# Shaping a minibinder against adenylate kinase

An arginine stands on one helix of the target site, its positive charge close to a patch of leucine, methionine and alanine. The target is adenylate kinase from the Microgenomates group, and the binder is a helical miniprotein of 87 residues. All structures and binding changes here come from computational prediction, not measurement.

Target sequence: MNIILIGPPGSGKGTQAQKILADFPLNYFSAGDILRDLAKEDSALGKRVAWVMSQGELVSDDLMAQIIEDFLAKNKGSLIFDGYPRGLDQAVFLEKSLKNRGGIDLVINLQVPEEVLIKRLSSRVICRDCGAVYNLITNPPQKAGICDSCGGALYQRDDEKPEAVKKRLAVFNQQTKPVIDFFKKRDCFFNIDGRQSIEKIYQIIKKKLIDMGLKPIGA

Starting binder: MTKEELREALKELMEAAEKRGDEDFKSDIEQFMARMSKIIDIEDEKEFEKLFDKYYYLYEDNEKLMSFFLGFRIKVLEYLKERRKEQ

Here is the predicted structure of the unmutated complex.
């Protein structure tokens, strides 16, 4: 079974991915994890990734295609993609690459209104010394501006201030709209109202995966 | 390699990355570098990796910053491994 997870910043996409991976035997593709791990690998592909990153460059679509092919060769079971595809060309490439593996079975799209995303992202603060994460609304520190774990100063990411979040969402929407439109024309597209709680969204996803015949770990 | 040479290598990486982005991306890199001034003082490779990963995954929805952060990590790890060999 081959699954794509789509959602904007602040949608809870990463949390859903972790819950899915805890309950189902899926091979996880995360562009961030794969790039980090490949950059350490003593292989021709790993050395190319490390060199590109050491030059301050972005991974090209051609290099990402090689990374996808390498991932598919190493992982023969069911798949979940997180953070890829991020554009129409990548969506087309992934569909072609999975044709001989049963195609794309499910595209999960987390829909969240912009104002909800702005509120979620702009309430997050991070310890600059130890990286601990707080939310000023849902999980505040005991003392304002001070990390509970190490006493360090808390800060908000500059790209999580309301104006910056709007810019990030505009970029996400511009890149992702063609991907969504591409998959909406397929029978595999599944919209979820992302305003719901993390637990409710996960139960909807879990039910969908079980109904499609994916067996939970230990079942 | 000295700590000063590491700082110069990281500055060169920052300048190369900034050429590929707009003013918002340049500001994000500069603010990351200011916040991470303490992380480059970490001499233990495992401690560095642990703290780096917390920041890296906090920015996982920003492809340009993630790419820059991986370049940053490579430069610091090269420095730390070379320092370990000299001990």
């Amino acid at each position: 079974m081959n699954i794509i997870l789509i959602g904007p910043p602040g949608s809870g996409k990463g949390t859903q991915a972790q819950k899915i991976l805890a309950d189902f035997p899926l091979n996880y593709f995360s562009a961030g994890d794969i790039l980090r791990d490949l950059a350490k690998e003593d292989s021709a592909l790993g050395k190319r990734v490390a060199w590109v990153m050491s030059q301050g460059e972005l991974v090209s679509d051609d290099l990402m295609a090689q990374i996808i092919e390498d991932f598919l060769a190493k992982n023969k079971g069911s798949l979940i993609f997180d953070g890829y595809p991020r554009g129409l060309d990548q969506a087309v490439f992934l569909e072609k690459s999975l044709k001989n593996r049963g195609g794309i079975d499910l595209v999960i799209n987390l829909q969240v209104p912009e104002e909800v995303l702005i509120k979620r992202l702009s309430s997050r603060v991070i310890c600059r010394d130890c990286g601990a994460v707080y939310n000023l609304i849902t999980n505040p520190p005991q003392k304002a501006g001070i990390c509970d774990s190490c006493g360090g100063a808390l800060y908000q990411r500059d790209d999580e201030k309301p104006e910056a979040v709007k810019k990030r969402l505009a970029v996400f929407n511009q890149q992702t709209k063609p991907v969504i439109d591409f998959f909406k024309k397929r029978d595999c597209f599944f919209n979820i109202d992302g305003r719901q709680s993390i637990e409710k969204i996960y139960q909807i996803i879990k039910k969908k995966l079980i109904d499609m015949g994916l067996k939970p770990i230990g079942a | 390699m000295t700590k000063e040479e590491l700082r110069e290598a990281l500055k060169e990486l920052m300048e190369a990355a900034e050429k590929r982005g707009d003013e918002d991306f340049k500001s994000d890199i500069e603010q990351f570098m200011a916040r991470m001034s303490k992380i480059i003082d970490i001499e233990d490779e495992k401690e560095f990796e642990k703290l780096f990963d917390k920041y890296y995954y906090l920015y996982e929805d920003n492809e340009k910053l993630m790419s820059f952060f991986l370049g940053f990590r490579i430069k610091v790890l090269e420095y730390l491994k070379e320092r370990r060999k000299e001990q």

That arginine is target R36, and the patch comprises L35, A50 and M53. Elsewhere the site presents a loop around I126 and a charged stretch from R157 to R168. Each step makes one or more replacements in the running best, initially the starting binder, and is compared with it.

## Step 1: R20→I + K38→R

The R20→I + K38→R change is predicted to hurt binding badly. Binder R20, on helix 1, forms a salt bridge with target E57 and a hydrogen bond to the backbone of G56, while binder K38 on helix 2 has no stable partner. The variant cannot be placed reliably on the target. Isoleucine can make neither polar contact, which makes it the likelier cause, but the pair is not separated. Both are dropped.

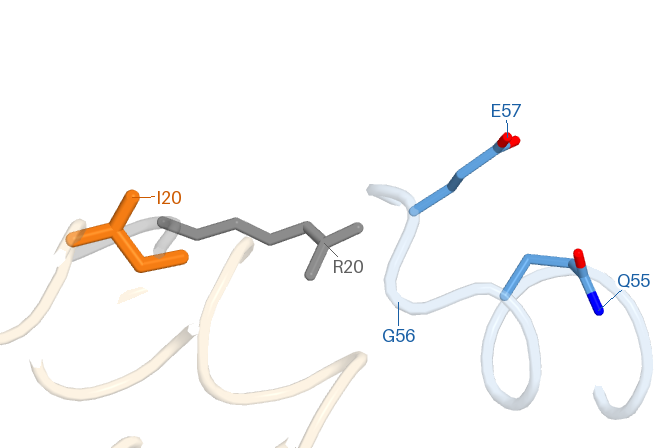
R20→I beside target G56 and E57, with the old side chain in gray, the new one in orange and target residues in blue. Each close-up shows one of several predicted models, with close polar atoms joined by dashes; the text follows the consensus of the predictions, so the two can differ.

## Step 2: Y56→R + Y59→E

Y56→R + Y59→E is a large loss for predicted binding. On helix 3, binder Y56 lies against target G32 and R36 and hydrogen-bonds to the G32 backbone, while Y59 rests on target R157. No trustworthy complex emerges without them. Aromatic rings make good surfaces for arginines to lie on, and a new arginine may repel R36, though neither replacement can be blamed alone. The tyrosines stay.

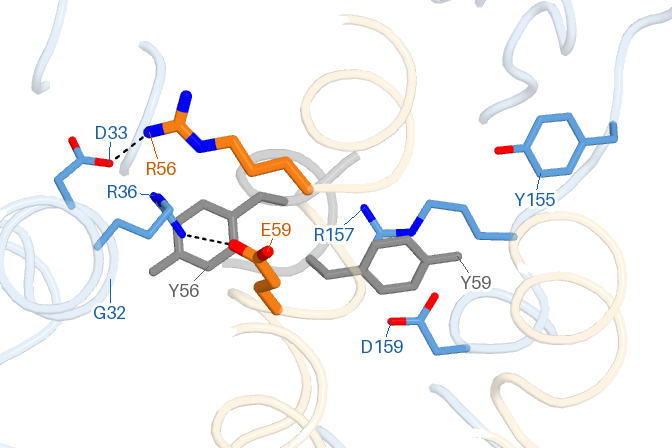
Y56→R + Y59→E with target G32, R36 and R157.

## Step 3: E60→K

For this binder, E60→K helps binding in the model. The glutamate on helix 3 only grazes target R86, whereas the lysine forms a salt bridge with target D33. Binder Y56 also picks up hydrogen bonds to D33, as Y57 lets go of it, and binder E45 gains a bridge to target K40. Putting a complementary charge near D33 probably explains the gain. This design becomes the running best.

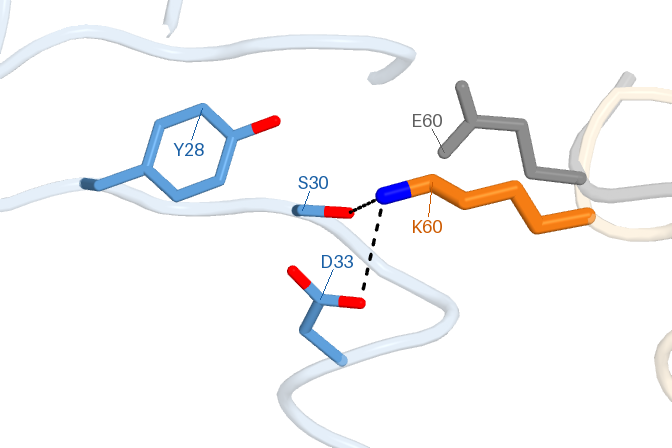
E60→K with target S30 and D33.

## Step 4: E63→R

Predicted binding with E63→R holds. Binder E63, on helix 4, bridges to target R86; the arginine instead lies against R86 despite their shared charge. Binder S27 and D28 gain backbone hydrogen bonds with target D158, while the Y56–D33 and E45–K40 links disappear. The bridge to R86 seems dispensable, but with no gain the running best keeps E63.

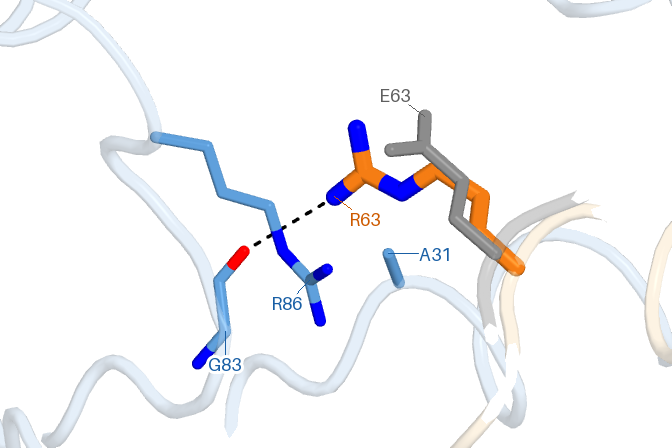
E63→R with target A31 and R86.

## Step 5: L58→I + E63→I

The L58→I + E63→I change sharply hurts predicted binding. Binder L58, on helix 3, touches target I126 and makes backbone hydrogen bonds with R124 and R157. Isoleucine adds contact with target G131 and V133 but loses the bond to R124. Binder I63 trades the R86 bridge for simple packing, and binder E45 and E49 both release target K40. These shifts do not clearly explain so large a drop, or show which replacement causes it. Neither is kept.

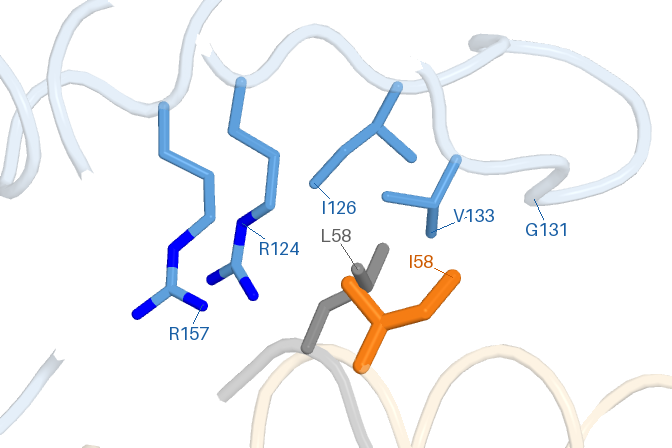
L58→I with target R124, I126, G131, V133 and R157.

## Step 6: D53→T

D53→T is binding-neutral in the model. Binder D53 on helix 3 bridges to target R36, and the uncharged threonine finds no lasting partner. Elsewhere, binder R35 gains a bridge to target D129, and S27 and D28 bond with target D158. These may compensate, or an exposed salt bridge may simply be worth little in competition with water. D53 stays.

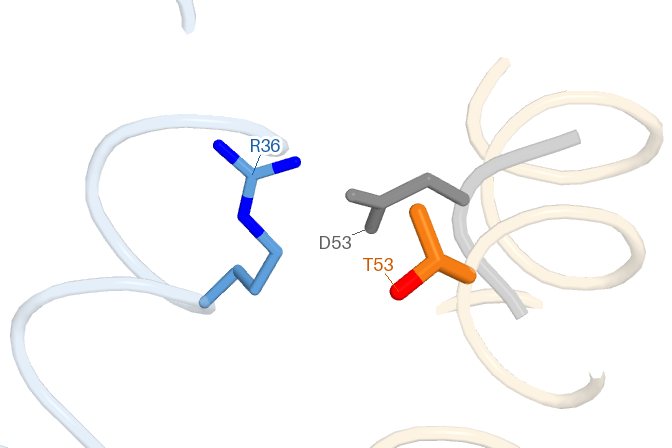
D53→T with target R36.

## Step 7: E63→L

For this binder, E63→L is predicted to be binding-neutral. Leucine gives up the salt bridge and leans on target R86. Acidic, basic and nonpolar side chains now fare alike at binder position 63. That tolerance casts suspicion on L58→I in step 5, although isoleucine at 63 is never tested alone. The running best is unchanged.

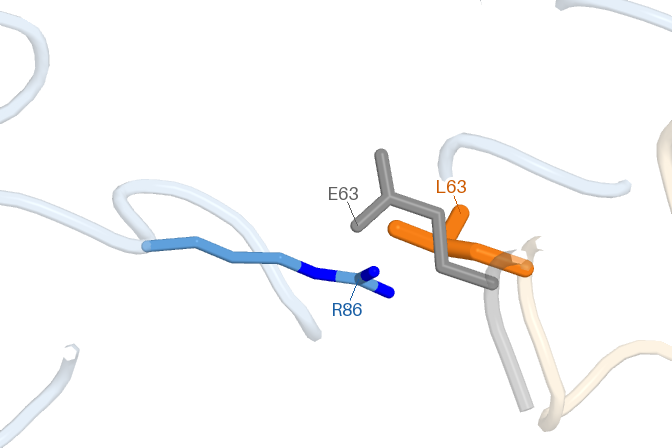
E63→L with target R86.

## Step 8: K60→P + D61→R

Modelled binding with K60→P + D61→R worsens greatly. Binder K60 bridges to target D33, and D61, in the following loop, bridges to target R157 and R168. The variant has no dependable placement. Proline removes the charge and may distort the end of helix 3, while arginine brings a positive charge toward a cluster of target arginines. Either could be responsible, and both are discarded.

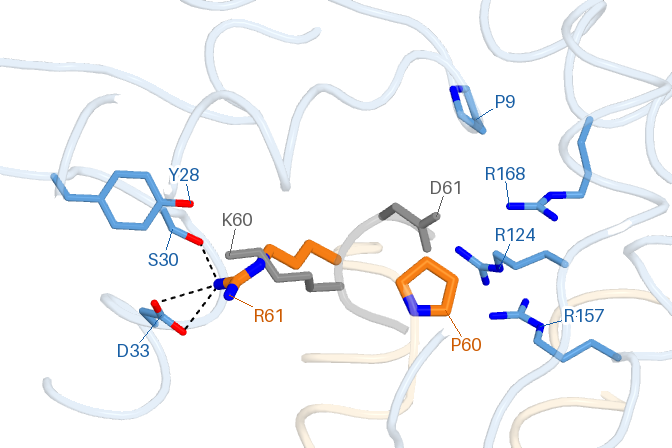
K60→P + D61→R with target D33, R124, R157 and R168.

## Step 9: E45→R

The E45→R change hurts binding in the prediction. Binder E45, on helix 3, bridges to target K40; arginine makes no consistent contact, and binder E49 loses its own K40 bridge. The E45 bridge also disappears in neutral steps 4 and 6, so its absence alone is a poor explanation. More plausibly, a positive charge weakens the acidic patch facing K40. E45 is retained.

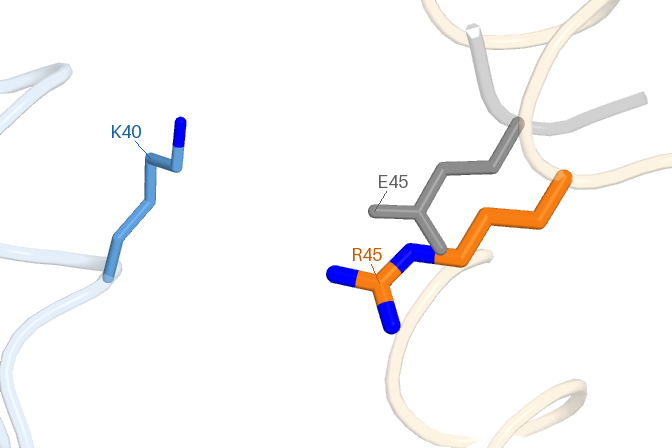
E45→R with target K40.

## Step 10: D61→E

D61→E is expected to be binding-neutral. The longer acid in the binder's loop loses the bridges to target R157 and R168 and only brushes P9, G10, G14 and R168. Those particular bridges therefore seem unnecessary, at least while the negative charge remains. This suggests that step 8 involves more than breaking them. The running best keeps D61.

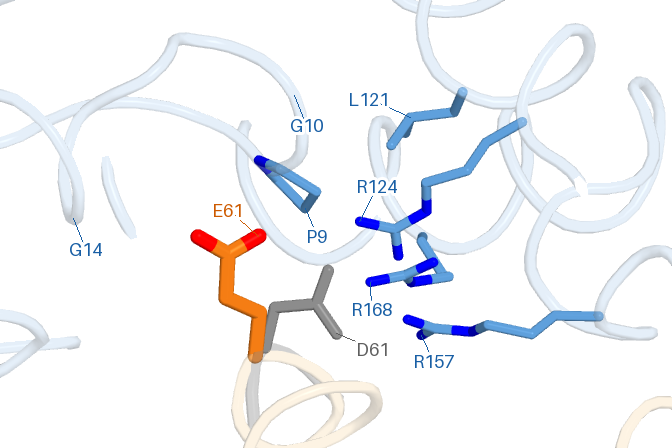
D61→E with target P9, G10, G14, R157 and R168.

## Step 11: G71→I

For this binder, G71→I severely hinders predicted binding. Binder G71, on helix 4, makes only faint contact with target M53 and S54, and with isoleucine the model finds no convincing complex. Glycine probably lets the two helices approach closely, leaving no room for a branched side chain. A position with little contact can still matter for its small size. G71 stays.

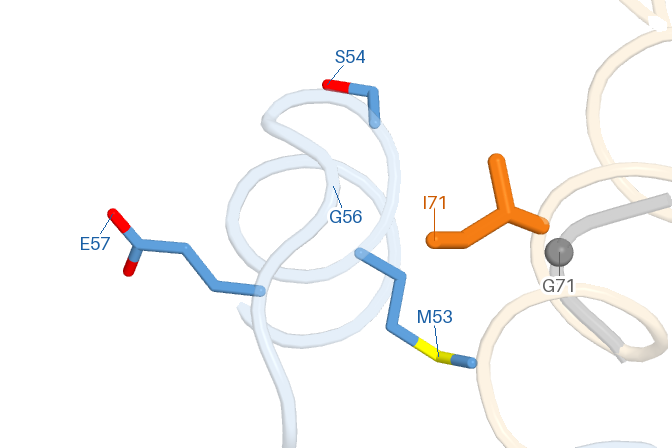
G71→I with target M53 and S54.

## Step 12: L70→E

Predicted binding with L70→E worsens steeply. Binder L70, on helix 4, nestles against target L35, R36 and M53. Glutamate still touches R36 and M53 and even bridges to R36, but loses L35. Farther away, the bridge from binder D24 to target K167 also goes. The likely lesson is that a new salt bridge cannot repay the cost of burying a charge in a nonpolar patch. L70 is retained.

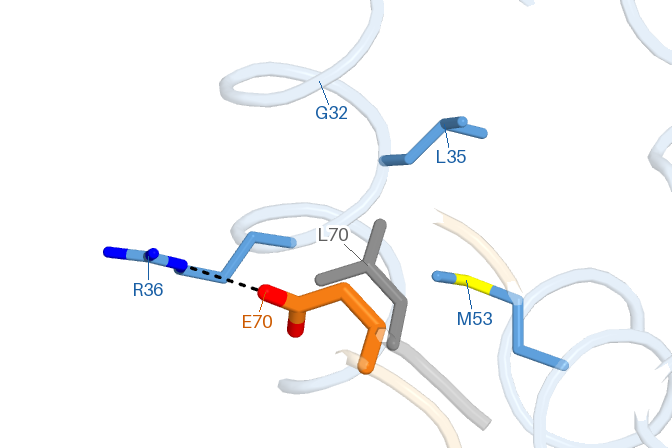
L70→E with target L35, R36 and M53.

## Step 13: F52→A

The F52→A change is neutral for predicted binding. Neither side chain at this helix 3 position keeps contact with the target, which probably explains the indifference. The backbone bond from binder L58 to target R124 vanishes without evident cost, so it is unlikely to explain steps 5 and 12, where it also goes. The running best keeps F52.

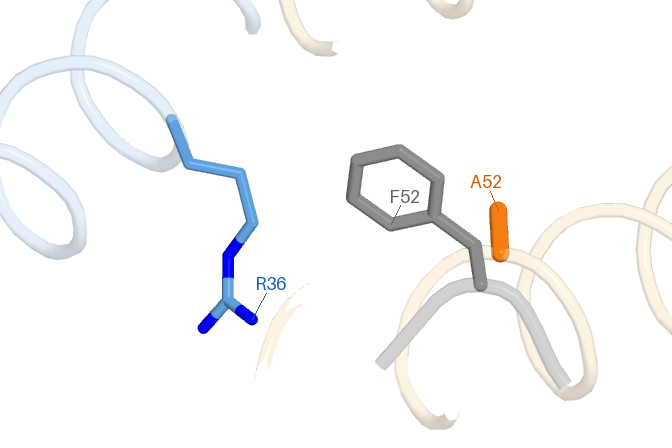
F52→A with target R36.

## Step 14: D24→Y + L58→V

D24→Y + L58→V is a gain for predicted binding. On helix 2, binder D24 bridges to target K167, whereas tyrosine spreads over D158, D159, A164 and K167. Binder V58 keeps target I126 and the backbone bond to R157, adds V133 and loses the R124 bond. The ring may offer a better surface than a lone charge, and valine may fit where the larger isoleucine does not. The credit cannot be divided, and both replacements enter the running best.

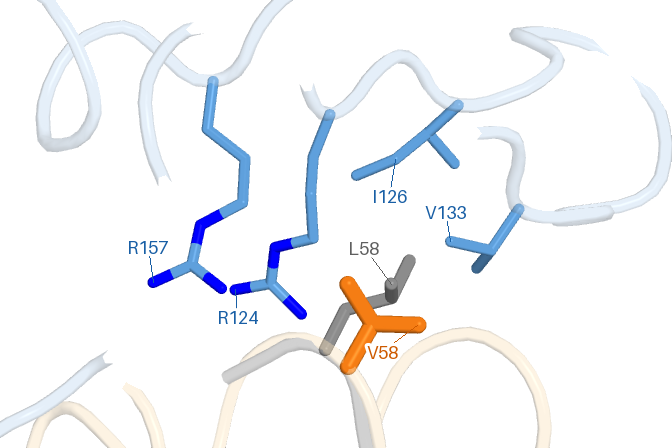
L58→V with target R124, I126, V133 and R157.

## Step 15: I74→V

For this binder, I74→V helps binding as modelled. Binder I74, on helix 4, touches target A39, A50 and M53. Valine, one carbon smaller, keeps A50, gives up the other two and meets S54. The contacts alone do not explain the gain, though a smaller side chain may let the helix settle closer, as glycine seems to at 71. The replacement is carried forward.

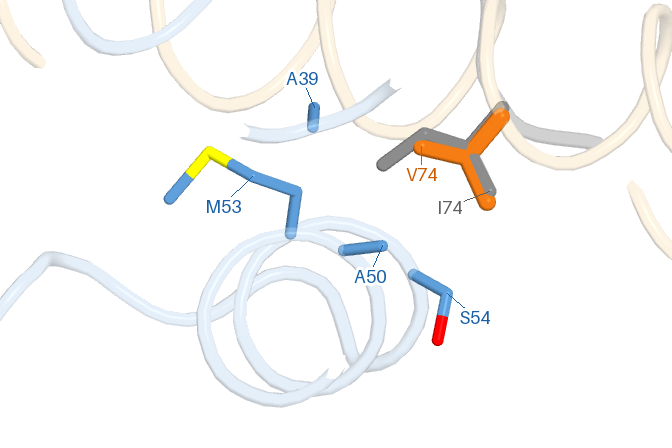
I74→V with target A39, A50, M53 and S54.

## The resulting design

The best design overall carries D24→Y + L58→V + E60→K + I74→V. It is predicted to bind far better than the starting binder, with a confidently modelled interface.

Final binder: MTKEELREALKELMEAAEKRGDEYFKSDIEQFMARMSKIIDIEDEKEFEKLFDKYYYVYKDNEKLMSFFLGFRVKVLEYLKERRKEQ

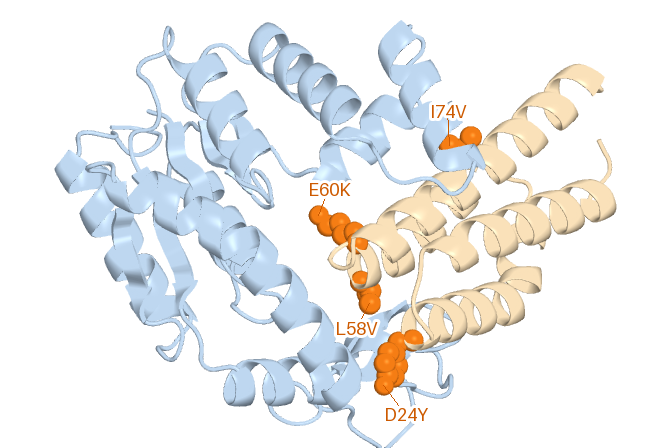
The final complex, with the target in pale blue, the binder in pale orange and the side chains that differ from the start as orange spheres.

## What this target wants

The predictions favor a compact, nonpolar face on binder helix 4: leucine at 70 against target L35 and M53, glycine at 71, and valine at 74 against target A50 and S54. They disfavor a charge at 70 and bulk at 71.

Around that face, they favor lysine at binder position 60 for target D33 and an acid at 45, where arginine fares worse, for target K40. Binder Y24 over target D158 to A164 and V58 against target I126 and V133 are supported as a pair.

On evidence from combined replacements only, the predictions also favor keeping binder R20 by target E57 and the tyrosines at 56 and 59 by target R36 and R157. The same limited evidence argues against isoleucine at 58, proline at 60 and arginine at 61, where either acid serves. Binder positions 52, 53 and 63 tolerate the single replacements tried, even where a salt bridge is lost.